Student: The target is an MmcQ-like protein: MDIEQVRDYCLQLPGVTEDAPYGPQMVVFRIEGKIFLHLPLEYADPRISIKLPPEEGQELRERYEAVSAAYHLNKRHWNDVLIENRFSEEQIKSWILESYRLVLNGLPKRLREKYSGA

The starting design is a 64-residue minibinder: SEEIKKRLHEKLDKASQEAWEEIKKKYPNLDELSSNAIDDAAEKIFERVYKKYYKEFEEEEKNQ

Folding the sequences together gives this model.
């Protein structure tokens, strides 16, 4: 998967917005204003940062060299994933969707209900 | 180029280090917060610190 495919998939998810709060070198994707994916634009080997349950993130980091604790973010929940030629497109989309759902499920009930089919 | 990207990454490393030092100082009980609370608490600090270092990087590349 490449940077453009990641962007396109994120924007297909319900209620997702894109912005660059940290400067032009990185875009973020949000649901109800909360970031669920960081997409840095400057790496030669493209990657994303996604939020996962701590135990799942630790398991993936032990299993895959292409998954590491987030370099710039809360390392307990955020994971960096190398996306080019490391994983199937379906696997990367599944992790993106999981990050989206994890953040969505942390919202107040009234906001979560807006996306109950997501 | 690879050299420009390398210098950018060095700036982002400094930005990350400075941002996390400020976050830990402002929120000494960080380990007790939920993931969303940590992200919310940190976002303004990340925005300010990363923008500062990116501006510094741009000025240095302009003078190359």

Where do they meet?

Tutor: The binder's first helix lies along target Gln25, Glu42, Tyr43 and Tyr71 through Asn74. Its second runs from target Lys51 and Trp78, past Lys34 and Arg30, to the loop around Tyr22. All structures and binding changes here are computed, not measured. Each candidate is compared with the parent, the best design so far.

Student: Does Phe46→Met improve binding?

Tutor: Yes, a large improvement is predicted. In the second helix, Phe46 rests against target Tyr22, while Met46 reaches Leu73 too. The flexible chain probably fits better between these hydrophobic residues, although binder Ser16 loses contact with target His72. This becomes the parent.

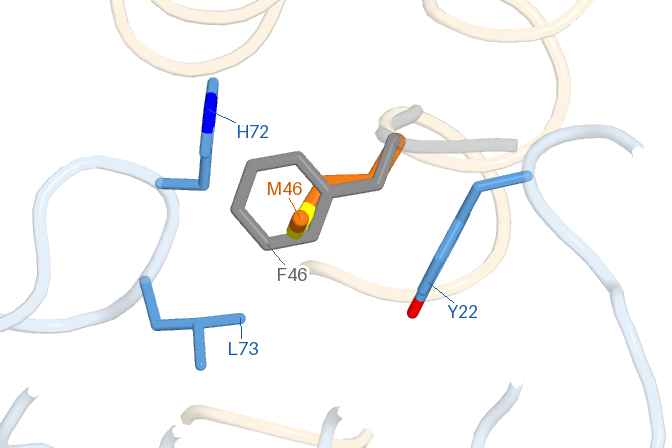
Phe46→Met beside target Tyr22, His72 and Leu73, with the old side chain gray, the new orange and target residues blue. Each close-up shows one of several predicted models, with close polar atoms joined by dashes; a bond that most other predictions lack is treated as absent in the text.

Student: In which direction does Leu12→Met/Tyr50→Phe push binding?

Tutor: Upward, by prediction, and both changes carry forward. Met12, in the first helix, keeps leucine's contact with target Gln25. Phe50, in the second, still nestles against target Tyr22 and His72, so the lost hydroxyl bond to His72 seems dispensable. Binder Ser16 also regains its hydrogen bond to that histidine. Neither change can be credited alone.

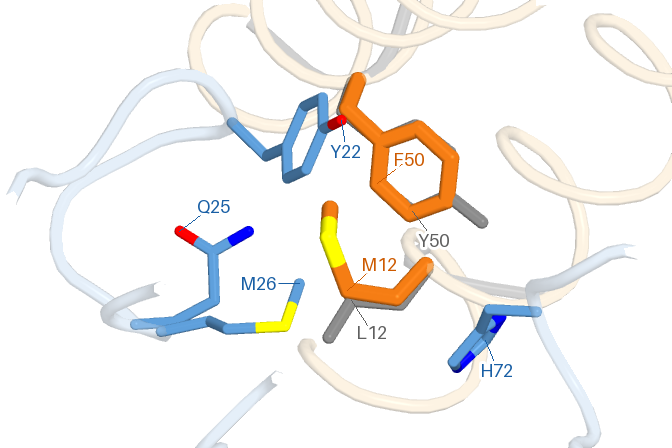
Leu12→Met/Tyr50→Phe with target Tyr22, Gln25, Met26 and His72.

Student: Should I expect Lys5→Trp/Leu30→Val to boost binding?

Tutor: No, expect a steep decline. Lys5, early in the first helix, forms a salt bridge with target Glu42, which uncharged tryptophan only brushes. Val30, in the binder's loop, gains just a glancing contact with target Asn74. Losing the charge pair may contribute, alongside contacts lost around the second helix's start.

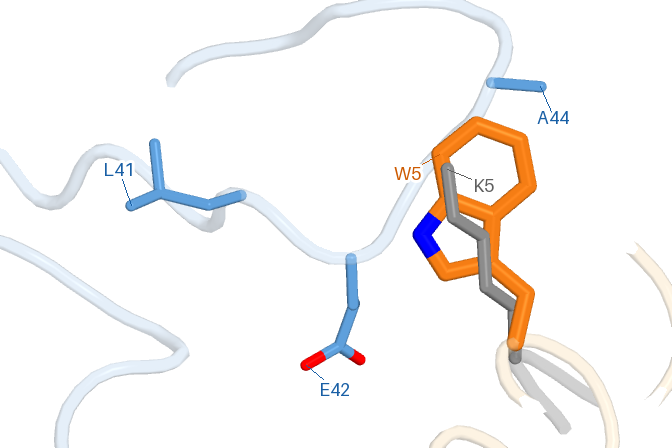
Lys5→Trp near target Leu41, Glu42 and Ala44.

Student: Imagine a version differing from the parent only by Glu47→Gln. How would its affinity compare?

Tutor: Predicted affinity is roughly unchanged, so the parent stays. Both side chains lie against target Pro21 and Tyr22, suggesting that this contact needs no charge.

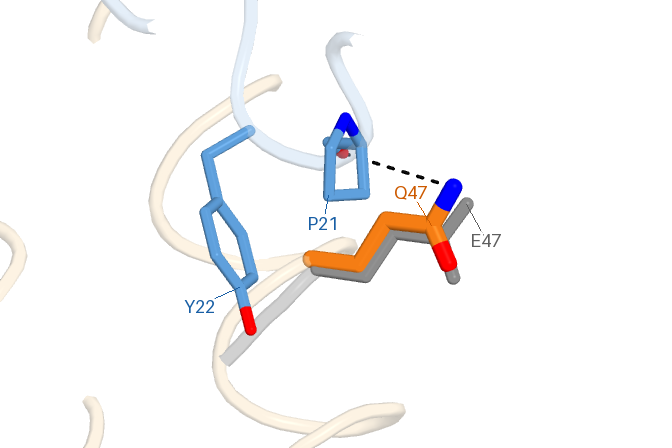
Glu47→Gln beside target Pro21 and Tyr22.

Student: Would Met12→Gln/Glu43→Leu be a stronger or weaker candidate?

Tutor: Weaker, the model suggests. Polar Gln12 loses methionine's packing against target Gln25. Leu43, midway along the second helix, meets target Trp78 but gives up glutamate's salt bridge to Arg30. Either loss could be responsible.

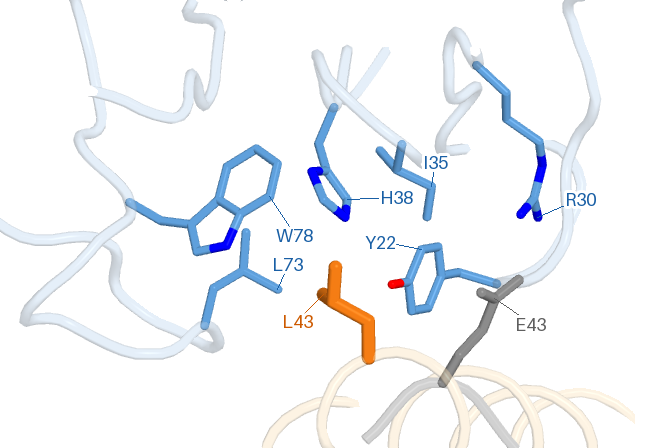
Glu43→Leu among target Tyr22, Arg30, Ile35, His38, Leu73 and Trp78.

Student: Evaluate the effect of Trp20→Leu/Glu47→Leu on affinity.

Tutor: Computed affinity decreases sharply. Trp20, in the first helix, hydrogen-bonds to target His72's backbone and covers Leu73 and Asn74. Leucine, smaller and without a side-chain donor, merely grazes Tyr71. Leu47 retains its contacts with target Pro21 and Tyr22, making tryptophan's removal the likelier cause, though it isn't isolated.

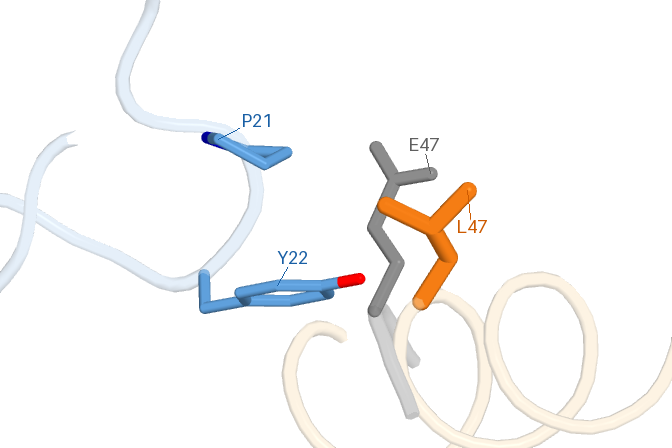
Glu47→Leu against target Pro21 and Tyr22.

Student: Is Glu32→Lys/Ala37→Gly an improvement?

Tutor: No, predicted binding is neither better nor worse. Neither binder position, 32 in the loop or 37 in the second helix, has a lasting target contact before or after, which may explain the tolerance. The parent stays.

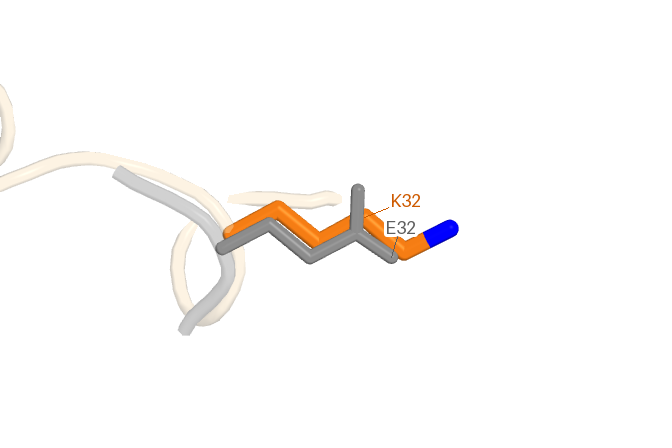
Glu32→Lys, with no target residue near enough to draw.

Student: Which way does Asp13→Leu/Asp31→Glu move binding?

Tutor: Downward, in the prediction. Leu13, in the first helix, leans on target Tyr71 as aspartate does, and loop position 31 stays at the fringe of target Arg76. Those contacts don't explain the decline, though binder His9 and Ser16 lose hydrogen bonds nearby.

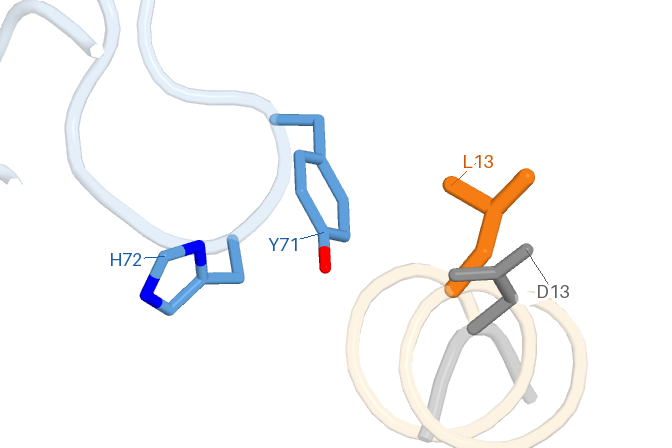
Asp13→Leu near target Tyr71 and His72.

Student: Is a boost likely from Ser16→Gly/Met46→Arg?

Tutor: No, expect a large decline. Glycine removes serine's hydrogen bond and most of its contact with target His72, and may loosen the first helix. Arg46 still reaches target Tyr22 and Leu73 and bonds to His72's backbone, while binder Trp20 loses its own bond there. Arginine may displace tryptophan and bring charge into a hydrophobic patch, but the changes' effects can't be separated.

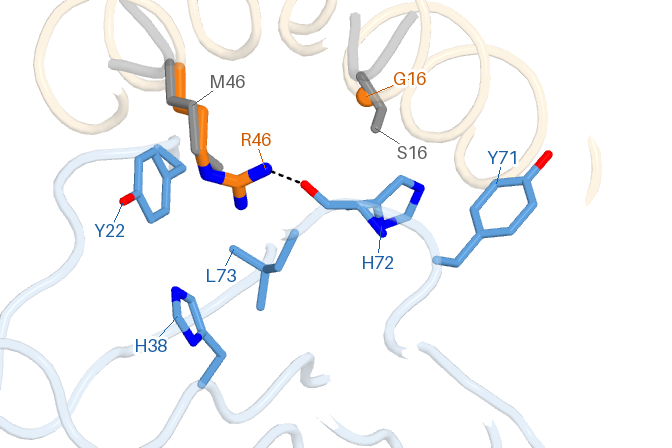
Ser16→Gly/Met46→Arg among target Tyr22, His38, Tyr71, His72 and Leu73.

Student: Suppose only His9→Gln distinguishes a candidate from the parent. How does affinity compare?

Tutor: It is predicted to be much lower. His9, in the first helix, sits against target Glu42 and Tyr43 and hydrogen-bonds to Glu42's backbone. Glutamine keeps only the Tyr43 contact, and binder Ser16 loses its bond to target His72. Histidine's flat ring may seat this helix better than a flexible amide.

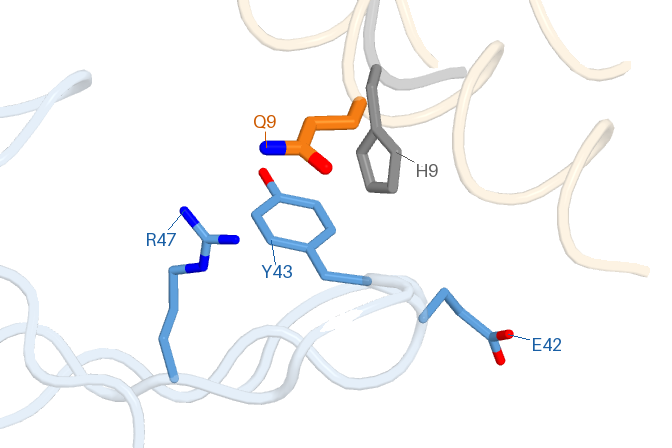
His9→Gln near target Glu42, Tyr43 and Arg47.

Student: Does Asp13→Asn/Asn36→Gln make a stronger or weaker candidate?

Tutor: Stronger, by prediction, and it becomes the parent. Asn13 remains against target Tyr71 without the charge. Gln36, early in the second helix, trades hydrogen bonds with target Lys51 and Val103's backbone for contact with Lys34. Binder Lys5 now lies along target Glu42, Tyr43 and Ala44. That packing may help, but the contacts don't fully explain the gain. Binder His9 and Ser16 lose their bonds to target Glu42 and His72 here too, so those bonds alone can't account for the earlier declines.

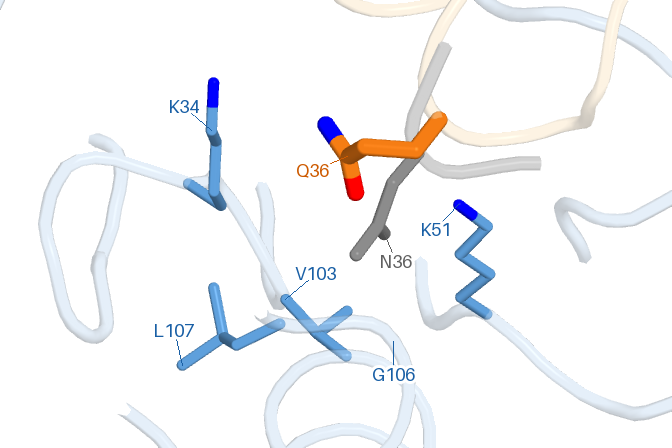
Asn36→Gln among target Lys34, Lys51, Val103, Gly106 and Leu107.

Student: What effect does Lys5→Ile/Ser35→Thr have on affinity?

Tutor: Modelled affinity decreases. Shorter, branched Ile5 gives up lysine's broad contact and only skims target Glu42. Thr35, at the second helix's start, touches target Lys51 and His77, but its hydrogen bond switches from the lysine to the histidine. Both changes could contribute.

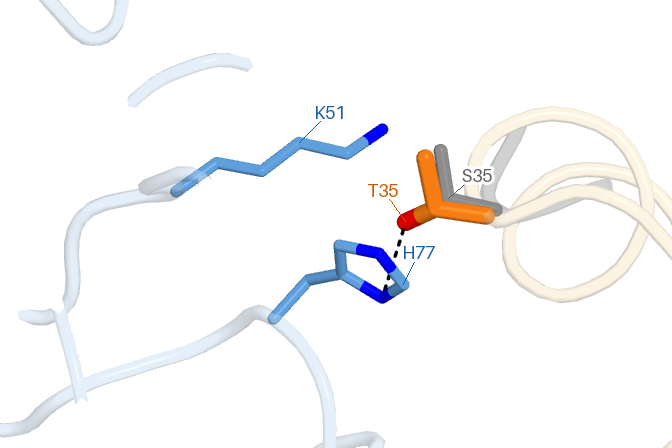
Ser35→Thr beside target Lys51 and His77.

Student: Does Met12→Leu/Ser35→Asp represent an improvement?

Tutor: No, a regression is predicted. Leu12 keeps target Gln25 but loses Tyr43, and binder Lys5 loses its packing. Asp35 exchanges serine's bond to target Lys51 for a salt bridge with Arg76, which apparently doesn't make up for the losses.

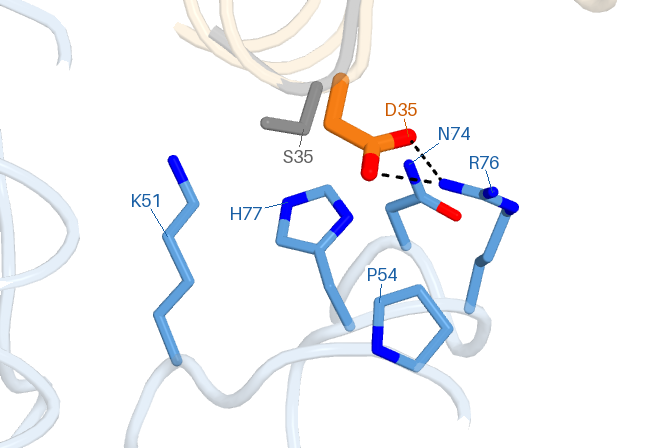
Ser35→Asp among target Lys51, Pro54, Asn74, Arg76 and His77.

Student: Where does Lys5→Glu/Tyr54→Phe push binding?

Tutor: Far downward, according to the model. Glu5 touches target Tyr43 and bonds to Ala44's backbone but leaves Glu42, perhaps through repulsion between like charges. Phe54, late in the second helix, lacks tyrosine's hydroxyl and shifts from target Pro24 to Tyr22, keeping Gln25. Binder Met12 also loses its usual partners, so the cause is uncertain.

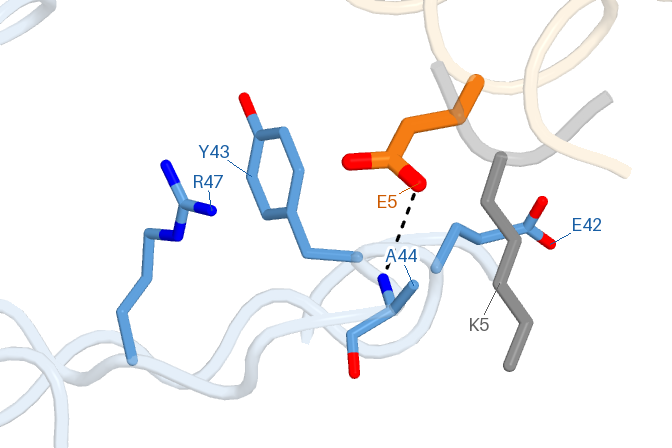
Lys5→Glu near target Glu42, Tyr43, Ala44 and Arg47.

Student: Should I expect a boost from Asp39→Trp/Asp40→Ile?

Tutor: No, expect a severe decline. In the second helix, Asp39 forms a salt bridge with target Lys51 and a hydrogen bond with Trp78, while Asp40 pairs with Lys34. Trp39 instead rests on target Asn74, and Ile40 finds no stable partner. Hydrophobic bulk seems a poor substitute for acids facing these lysines.

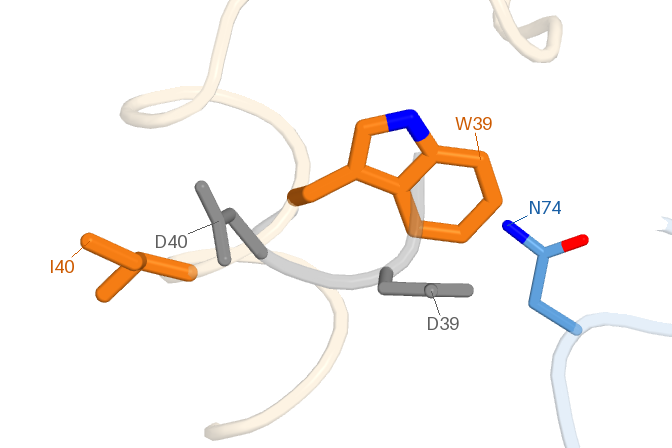
Asp39→Trp/Asp40→Ile with target Asn74, the old binder laid onto the new pose.

Student: Imagine the parent with just Glu43→Gln. How would affinity compare?

Tutor: Predicted affinity is lower. Glutamine has nearly glutamate's shape but no charge, and the salt bridge to target Arg30 dwindles to a faint contact. Binder Lys5 also loses its packing. Since leucine here also accompanies a decline, the negative charge probably matters.

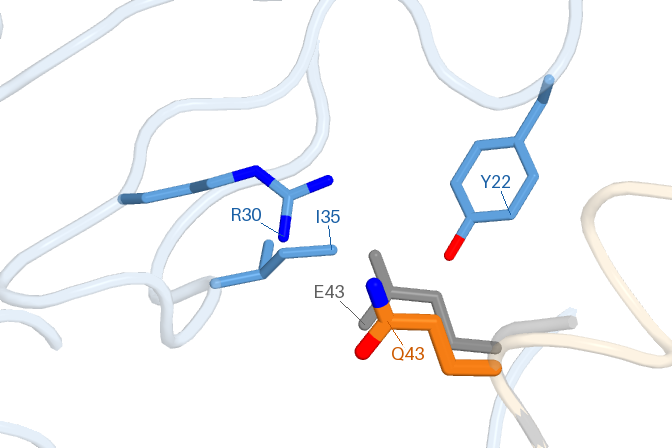
Glu43→Gln near target Tyr22, Arg30 and Ile35.

Student: Would Lys6→Leu be stronger or weaker?

Tutor: Neither, it looks equivalent in the prediction. In the first helix, Lys6 hardly reaches target Ala44, whereas leucine settles against it. That small peripheral contact apparently adds little, and the parent stays.

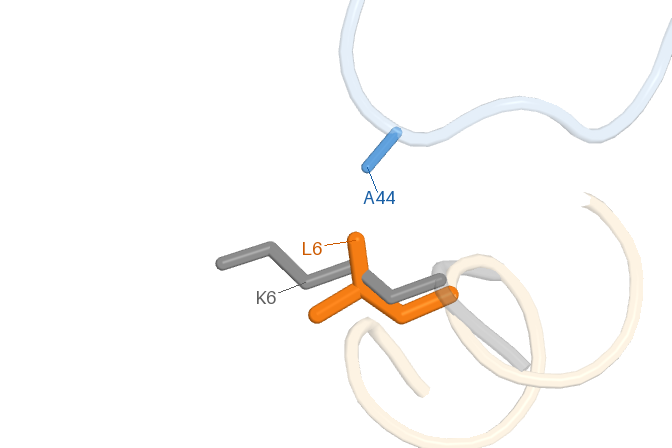
Lys6→Leu beside target Ala44.

Student: Which design is best overall?

Tutor: The one carrying Leu12→Met/Asp13→Asn/Asn36→Gln/Phe46→Met/Tyr50→Phe. It is predicted to bind far better than the start, with a confidently modelled interface.

Its sequence is: SEEIKKRLHEKMNKASQEAWEEIKKKYPNLDELSSQAIDDAAEKIMERVFKKYYKEFEEEEKNQ

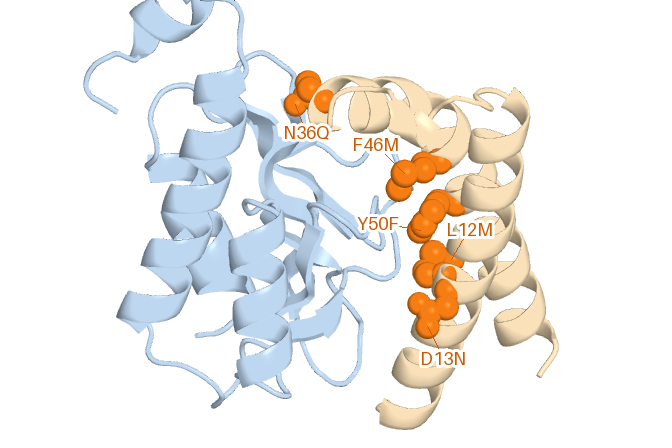
The final complex, target pale blue and binder pale orange, with side chains that differ from the start as orange spheres.

Student: What does this target want from a binder?

Tutor: The predictions favor nonpolar packing beside matched charges. Flexible Met46 bridges target Tyr22 and Leu73, aromatic Phe50 meets Tyr22 and His72, and Trp20 offers a broad ring and a donor to His72's backbone. Acidic binder residues 39, 40 and 43 face target Lys51, Lys34 and Arg30, with small, polar Ser35 also bonding to Lys51.

Along the first helix, they favor long, positive Lys5, the His9 ring and hydrophobic Met12 around target Glu42, Tyr43 and Gln25, with small, polar Ser16 beside Tyr71 and His72. The evidence is clearest for binder positions 9, 43 and 46, where single changes shift the outcome. Most other preferences rest on pairs.

Binder positions 6, 32, 37 and 47 tolerate the particular changes that leave predicted binding level. The predictions argue against neutralizing the acids at 39, 40 and 43, shrinking Trp20, replacing Lys5 or His9, or pairing glycine at 16 with arginine at 46.